The target is a methyltransferase domain-containing protein from Desulfolutivibrio sulfoxidireducens.

Target sequence: MHFLTFDEYLGQIAASGRAYWKKSASERWEYLAAAMGMAQVYMPESLLEIGSAGLKCSRDSICIDTNRDFPAEVYHDICEVPWPFKDKEFDMVLALQVFEHLKGHQRESFQEVKRVSKSFILSIPYKWKRDPGNCHNNLSESDLYAWTGMHPNCMAIVGHPRRLRLVARYAFE

Starting nanobody, numbered sequentially along the chain: EVQLVESGGGLVQTGDSLRLSCAASGSTSSMGKMAWFRQAPGKQRELVARVSEDGSLTYADFAKVRFTISRDTAKQTVYLQMSSLRPEDTAVYYCAVVIGNDGYWGQGTQVTVSS

Predicted structure:
Amino acid sequence: MHFLTFDEYLGQIAASGRAYWKKSASERWEYLAAAMGMAQVYMPESLLEIGSAGLKCSRDSICIDTNRDFPAEVYHDICEVPWPFKDKEFDMVLALQVFEHLKGHQRESFQEVKRVSKSFILSIPYKWKRDPGNCHNNLSESDLYAWTGMHPNCMAIVGHPRRLRLVARYAFE
Amino acid sequence: EVQLVESGGGLVQTGDSLRLSCAASGSTSSMGKMAWFRQAPGKQRELVARVSEDGSLTYADFAKVRFTISRDTAKQTVYLQMSSLRPEDTAVYYCAVVIGNDGYWGQGTQVTVSS
């Protein structure tokens, strides 16, 4: 499994042609690098990336996305279960800045993560101040527990103090 | 507490060989995957070679011909035999071990290959 360097990540952003990726590149790299660092020590041989929007952490991964404007190997809404994968097909699933958007489907989608994989890394916006009802508002460890029913094996909080991200890893039997 | 100690690094010349060792201590649990990674200055850490729980081996493309990973399960030790070293192999070499649900890094051993 080859995880991208910063230069390779910048190359992806350049090839995308998307201005908003360029403007936020360094901020986003902070949680991508943390997630990749957590993943590397486990030496995953197969990786599913959920909702990467064409910004992969690994060239060797399978990407799943709902938006056909983004390149992906699989197009499927992860709120619709079952996912089109076999039990324990992946050593690891990544879902970075995805689960906060799932509008009450977080538990159901997490059960599919557990079905298709041996381990999981997610990230969320951490304790941001937004309007009530905004999916980014005031997310914390209690939201992770509400979604997963589990405590993570490890976690890290990264980024600028006003734009913190929480990155957490879960291992399954 | 689990401790990993790498050794065998050093300064060598182009074409030389080195053998890296990584000894694990402080665990009564069976080791899972064991690997060598390397990190060159200003670059990200990259996989060199891995041995899986079933003994299967994986090599990065740059390592397939010149490097050999092996393990001694009785000594809880993993080795990396490096031959035909080149200046681009200059890096800190880290061992990694998965025990149960936890991953561990060693402190790293420096390999410097002069032209």

All structures and binding outcomes here are computed predictions, not measurements.

The first trial makes two substitutions in the starting binder, which is the initial reference: E53→P in CDR2 and N101→L in CDR3. E53 has no steady contact with the target, while N101 hydrogen-bonds through its backbone to target R169 and rests against A171. The predicted effect on binding is favorable, and this variant becomes the reference. L101 keeps both contacts and also reaches target E173, while P53 stays clear. Elsewhere, binder Q44 gains a hydrogen bond to the backbone of target F6, and binder S52 loses one to target E45. The leucine's extra packing may help, but its effect cannot be separated from the proline's.

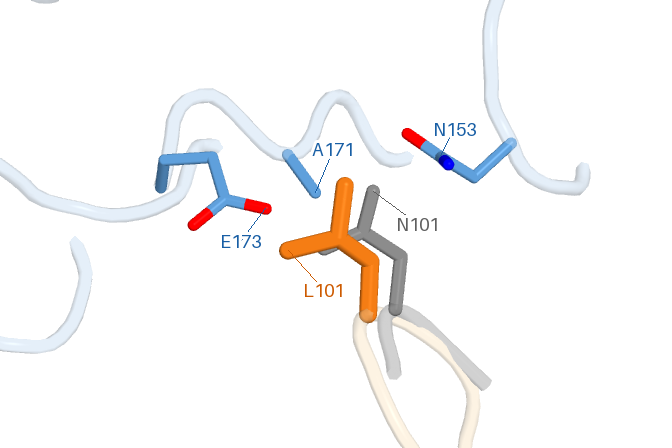
N101→L near target N153, A171 and E173, with the old side chain gray, the new one orange and target residues blue. Here and below, any dashes link polar atoms that lie close in one sampled model; the description keeps to bonds found in a majority of the models.

Next is A35→G in CDR1, where the alanine lies against target M43. Honestly, the mutant looks like a large improvement in the model, and it is the new reference. Glycine hardly touches M43, but binder A96 now meets that methionine, K33 packs against target E45, and S52 regains its hydrogen bond to E45. Removing a methyl group probably lets M43 settle more closely into the binder. Giving up one contact can make room for others.

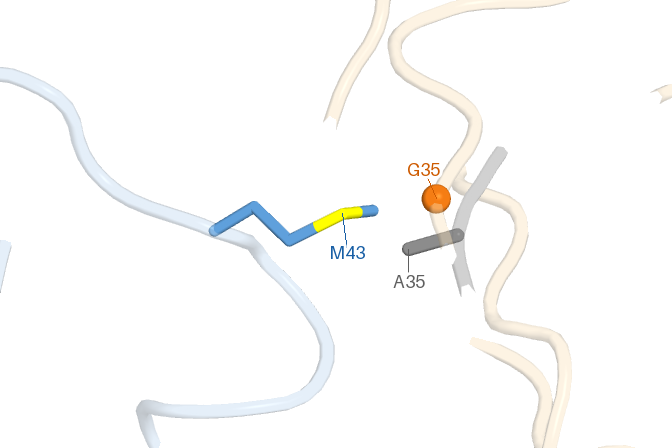
A35→G beside target M43.

The third trial pairs S52→D with L101→R. S52 hydrogen-bonds to target E45, and L101 contacts target R169, A171 and E173. Our model estimates that the pair sharply diminishes binding, so it is dropped. D52 places a negative charge close to E45, and binder K33 loses its salt bridge and packing there. R101 keeps the backbone bond and A171 but loses E173, and binder Q44's bond to F6 disappears. Repulsion at E45 is a likely cause, though the arginine may contribute.

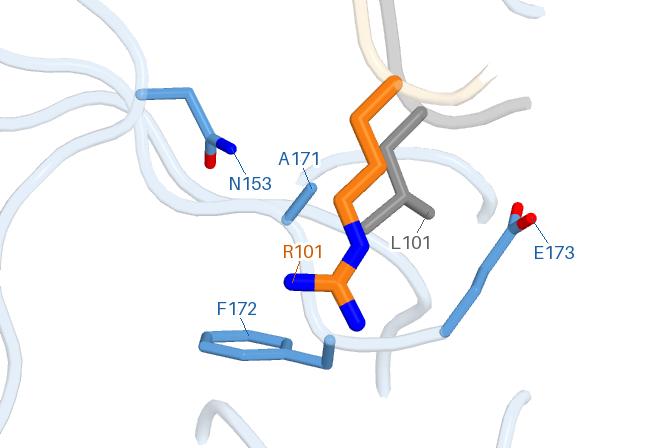
L101→R near target N153, A171, F172 and E173.

The fourth trial changes CDR3 with L101→V and G103→E. The leucine lies against target A171 and E173, and the glycine's backbone hydrogen-bonds to target Y42. For this variant, the interface is predicted to bind far worse, and the reference stands. No reliable docking arrangement emerges, so new contacts cannot be read. A glutamate may not fit where the backbone approaches the target so closely, but the valine's share is unknown.

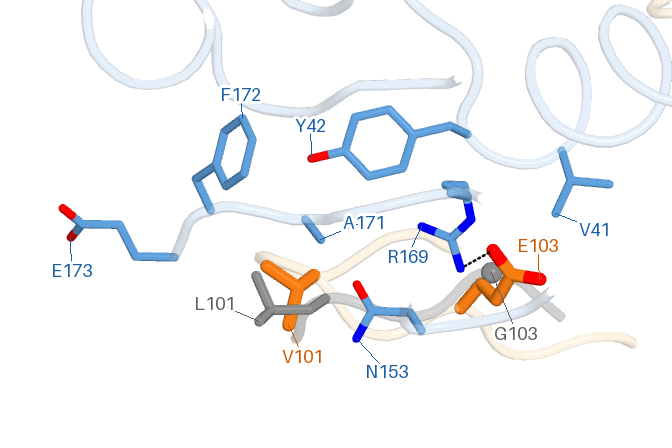
L101→V and G103→E among target V41, Y42, R169, A171 and E173.

The fifth trial combines L57→T and T58→S in CDR2 with D102→Y in CDR3. The first two positions make no lasting target contact, and D102 only grazes target Y42 and N153. Computationally, this binder compares favorably with the reference and replaces it. Y102 packs against N153, T57 and S58 remain off the target, and binder A96 loses its packing on M43. The aromatic ring offers more surface than aspartate, but the gain belongs to the three substitutions together.

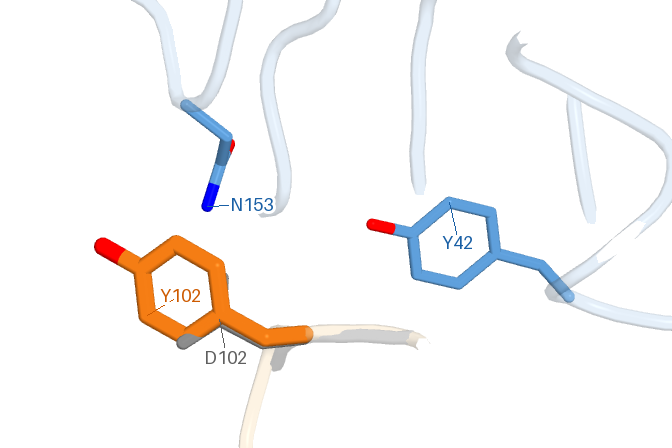
D102→Y near target Y42 and N153.

Then come R50→F, A96→M and L101→D. R50, in CDR2, packs against target M43 and E45 and forms a salt bridge with E45. A96 brushes target V41 and M43, and L101 contacts R169, A171 and E173. Predicted binding deteriorates greatly, and none is kept. The model cannot place this variant with confidence. Phenylalanine cannot form the salt bridge, methionine may crowd M43, and aspartate brings negative charge toward E173, so any of them could be responsible.

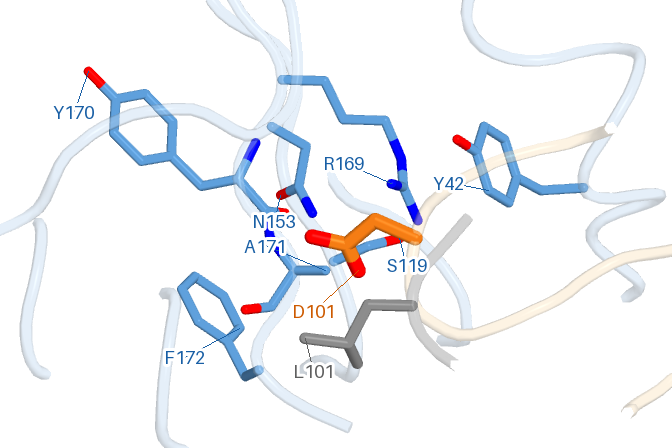
L101→D laid onto the reference pose, near target N153, R169 and A171.

The seventh trial is K33→W with R50→D. Both original residues pack against target M43 and E45 and form salt bridges with E45. K33, in CDR1, also pairs with target D91 and hydrogen-bonds to the M43 backbone. The computed effect on binding is strongly detrimental, and the reference is unchanged. No credible pose is found. Removing two positive charges and adding a negative one probably leaves the binder badly matched to this acidic patch.

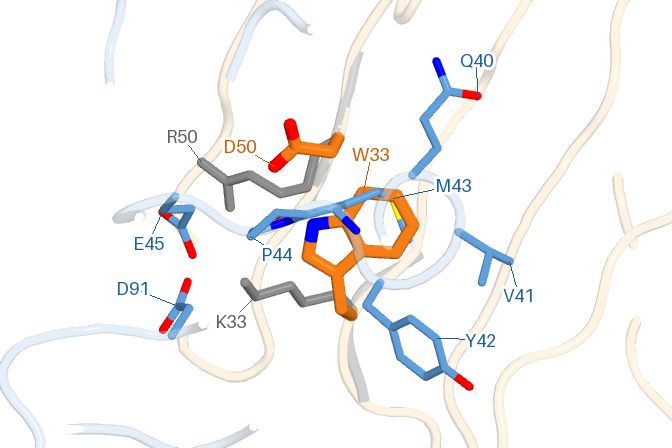
K33→W and R50→D laid onto the reference pose, near target M43, E45 and D91.

The eighth trial makes M34→L, R50→I and S52→L. In the current reference, M34 skims target M43, S52 skims E45, and R50 packs against both while pairing with the charge of E45. The mutant looks like a step backward in the model and is set aside. L34 still only skims M43, I50 packs against it, and L52 lies against E45. However, both salt bridges to E45 are gone, including that of the unchanged K33. Binder L47 also loses its packing on M43, and Y102 its packing on N153. Nonpolar contact seems a poor replacement for charge pairing with a glutamate.

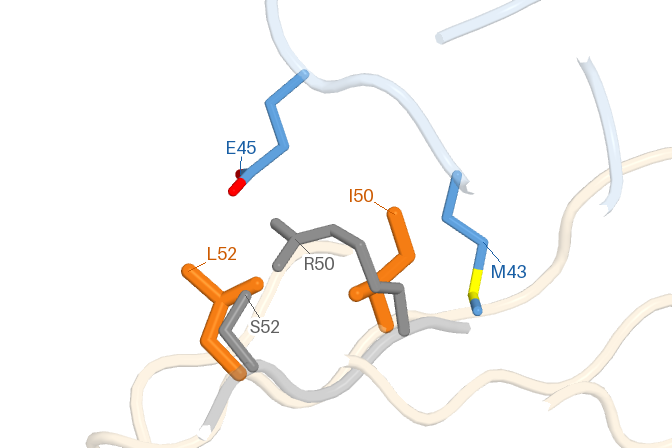
R50→I and S52→L beside target M43 and E45.

Next, R50→H accompanies V98→Y. R50 holds target M43 and E45, and V98 in CDR3 sits against target Y42. Our model estimates much weaker binding, so the reference stays. The variant's position on the target is uncertain. Histidine is shorter than arginine and mostly uncharged at neutral pH, while tyrosine may be too large for the valine's space.

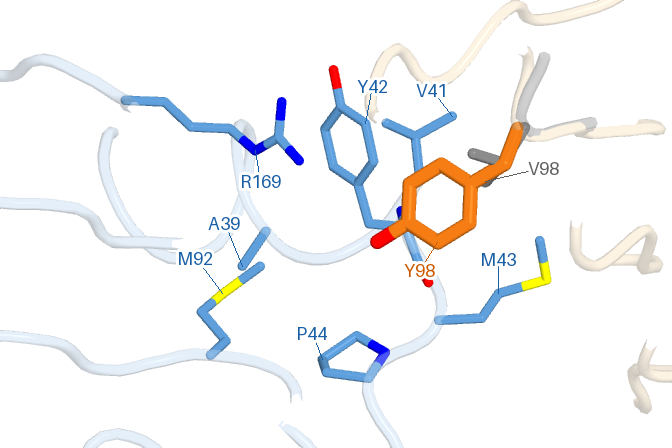
V98→Y laid onto the reference pose, near target V41, Y42 and M43.

The tenth trial brings R50→Y, V98→D and Y102→T, replacing residues that contact target M43 and E45, Y42, and N153, respectively. This interface is expected to bind far worse, and the variant is discarded. It yields no dependable complex. Plausible costs are the missing positive charge at position 50 and a carboxylate where valine met an aromatic ring.

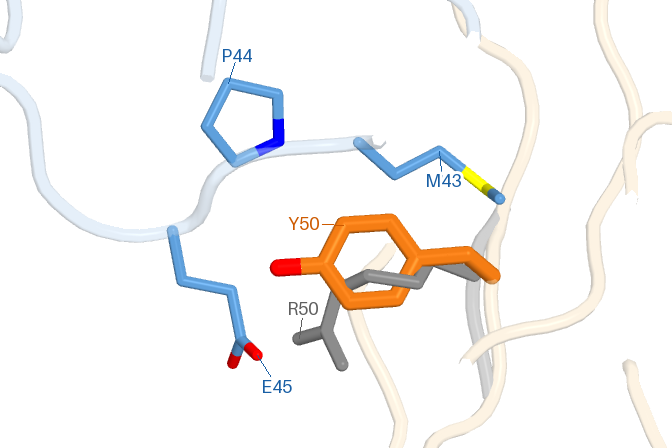
R50→Y laid onto the reference pose, near target M43, P44 and E45.

The eleventh trial makes G35→F, Y102→W and Y104→M. G35 and Y104 lightly touch target M43 and V41, respectively, and Y102 packs against N153. Computationally, this binder compares very unfavorably with the reference, which is retained. The model settles on no clear binding mode. Since even alanine does worse than glycine at position 35, phenylalanine is a natural suspect, although the CDR3 substitutions may also matter.

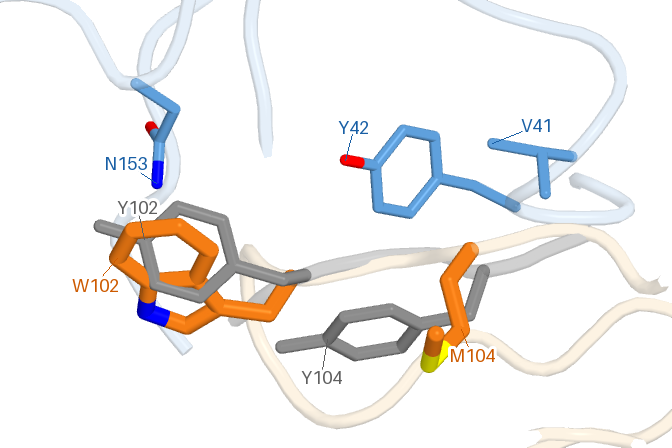
Y102→W and Y104→M laid onto the reference pose, near target V41, Y42 and N153.

L101→T is then tried alone. The leucine bonds through its backbone to target R169 and packs against A171 and E173. Predicted binding remains comparable, and the reference keeps leucine. T101 loses E173, retains R169 and A171, and adds a backbone hydrogen bond to N153. The new bond may offset the lost packing, and a large hydrophobic side chain appears unnecessary here.

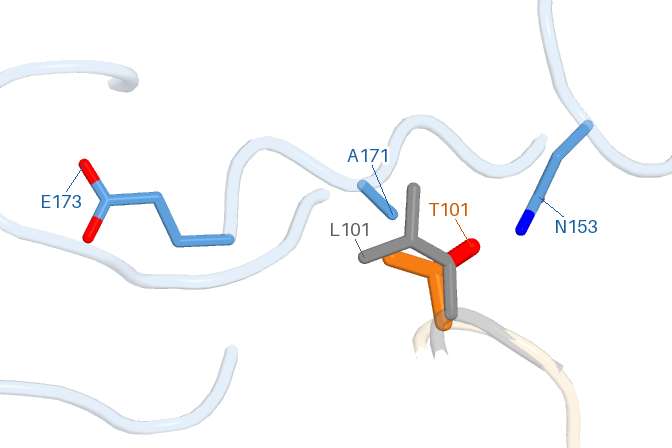
L101→T near target N153, A171 and E173.

The thirteenth trial pairs G35→S with G103→R. The first glycine sits just within reach of target M43, and the second makes a backbone hydrogen bond to Y42. The predicted effect is severely detrimental, and neither substitution is carried forward. No trustworthy pose results. Both add side chains at close approaches to the target, so either could cause crowding.

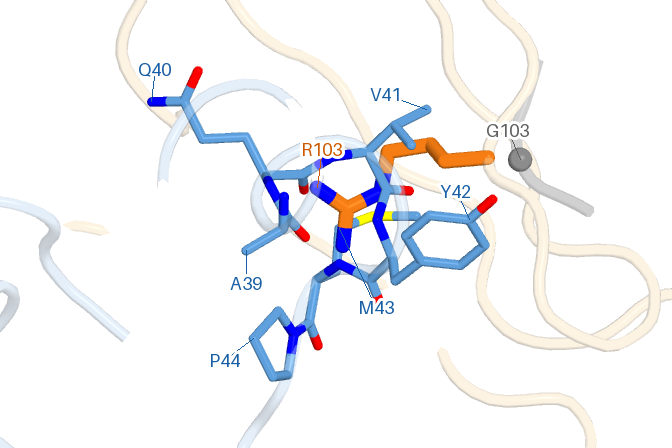
G103→R laid onto the reference pose, near target V41, Y42 and M43.

The next trial takes G103→R by itself, again replacing the glycine that bonds to target Y42. Honestly, the modelled mutant looks like a long step backward, and glycine stays. The binder adopts a different pose, in which R103 forms a backbone-to-backbone hydrogen bond with target M155. This substitution alone is enough to upset the predicted interface, probably because the original arrangement needs glycine's small size or backbone freedom.

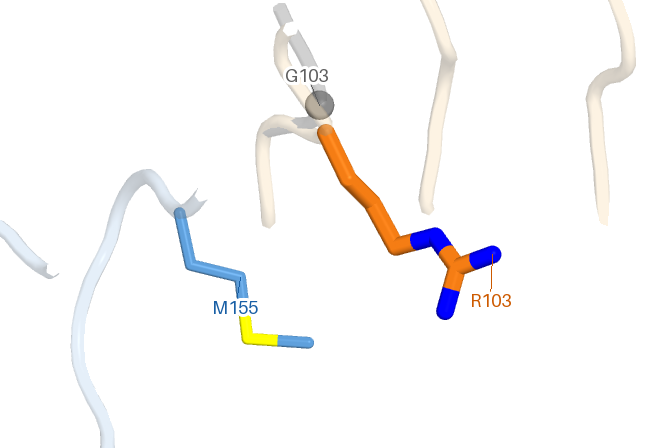
G103→R near target M155, with the reference binder laid onto the new pose.

The fifteenth trial isolates Y102→T, removing the ring that packs against target N153. Our model estimates essentially no change in binding, and the reference keeps tyrosine. T102 only grazes target Y42. The ring's packing therefore seems dispensable, and contacts alone do not explain the fifth trial's gain. The tenth trial's loss more likely comes from positions 50 and 98.

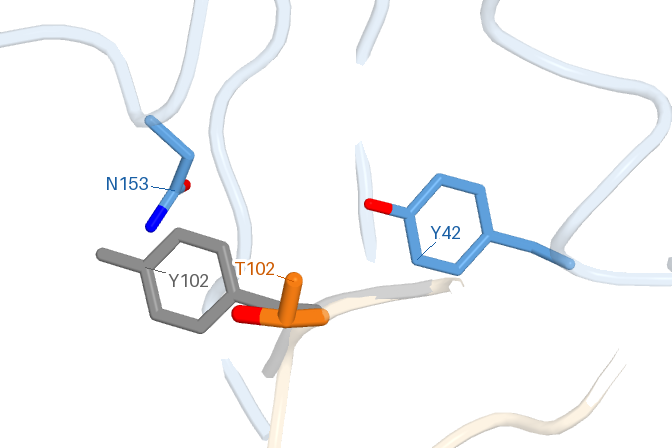
Y102→T near target Y42 and N153.

L101→W and G103→S follow, at the residues that hydrogen-bond through their backbones to target R169 and Y42, respectively. For this variant, the interface is predicted to bind much worse, leaving the reference in place. The docking is too uncertain to interpret. Even serine may be too much at position 103, but the bulky tryptophan prevents a firm conclusion.

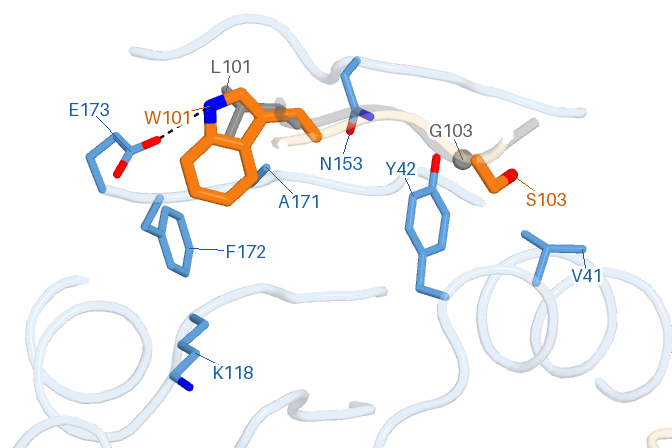
L101→W and G103→S among target V41, Y42, N153, A171 and E173.

The seventeenth trial combines R50→G with G103→S. R50 contacts target M43 and E45, and G103 bonds to Y42. Computationally, this binder falls far short of the reference and is not kept. No convincing complex appears. Glycine at position 50 can supply neither packing nor a salt bridge, and the serine may add to the loss.

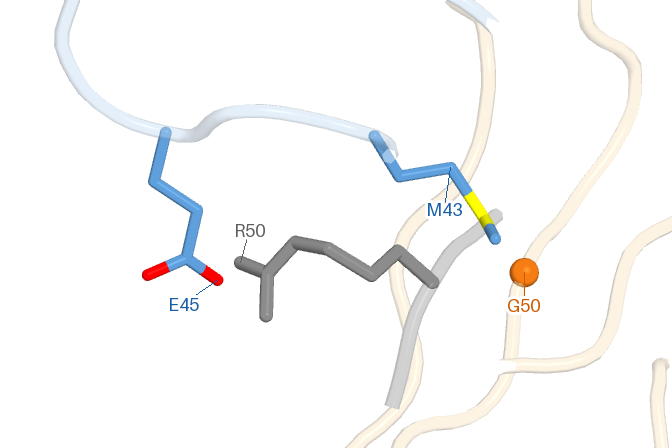
R50→G beside target M43 and E45.

The eighteenth trial makes G35→L, L101→F and Y104→E. G35 and Y104 make only glancing contact with target M43 and V41, while L101 meets R169, A171 and E173. Predicted binding deteriorates markedly, and the reference holds. The model finds no secure placement. Leucine may fill the room that M43 needs, though the other two substitutions are untested alone.

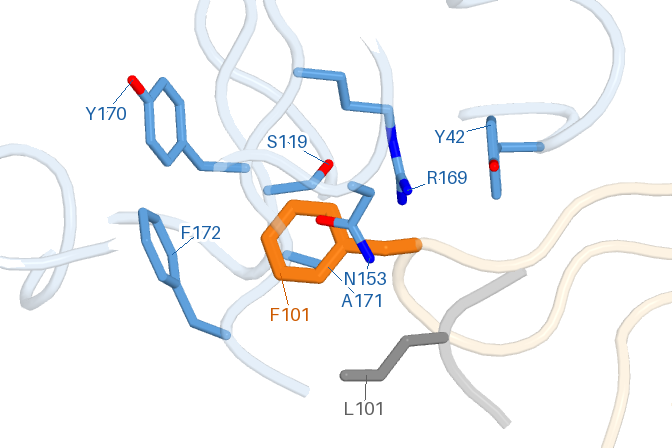
L101→F laid onto the reference pose, near target N153, R169 and A171.

The best design overall comes from the fifth trial and carries A35→G, E53→P, L57→T, T58→S, N101→L and D102→Y. It is predicted to bind far better than the starting nanobody, with a confidently modelled interface.

Final sequence: EVQLVESGGGLVQTGDSLRLSCAASGSTSSMGKMGWFRQAPGKQRELVARVSPDGSTSYADFAKVRFTISRDTAKQTVYLQMSSLRPEDTAVYYCAVVIGLYGYWGQGTQVTVSS

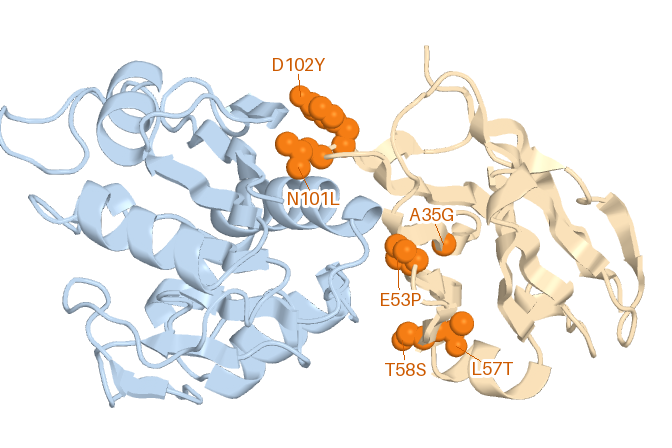
The final complex, with the target pale blue, the binder pale orange and side chains that differ from the start as orange spheres.

The predictions favor a binder that surrounds the target stretch from Q40 to E45. Long, positively charged side chains at binder positions 33 and 50 pair with target E45, and K33 also reaches D91. Every variant replacing either fares worse, although always alongside other substitutions. Target M43 is best served by packing from binder K33, F37, L47 and R50, with glycine at 35 apparently leaving it room. Target Y42 takes a compact nonpolar contact from V98 and a backbone hydrogen bond from G103. The framework contributes too, though it is never varied: binder F37, R45 and W105 meet target Q40, W105 also meets V41, and Q44 contacts T5 and F6.

At the edge of the interface, the predictions allow more choice. Binder position 101 keeps its backbone bond to target R169 with either leucine or threonine, and position 102 accepts tyrosine or threonine. They argue against adding side chains at 35 or 103, putting negative charge near target E45, and trading the salt bridges there for hydrophobic contact.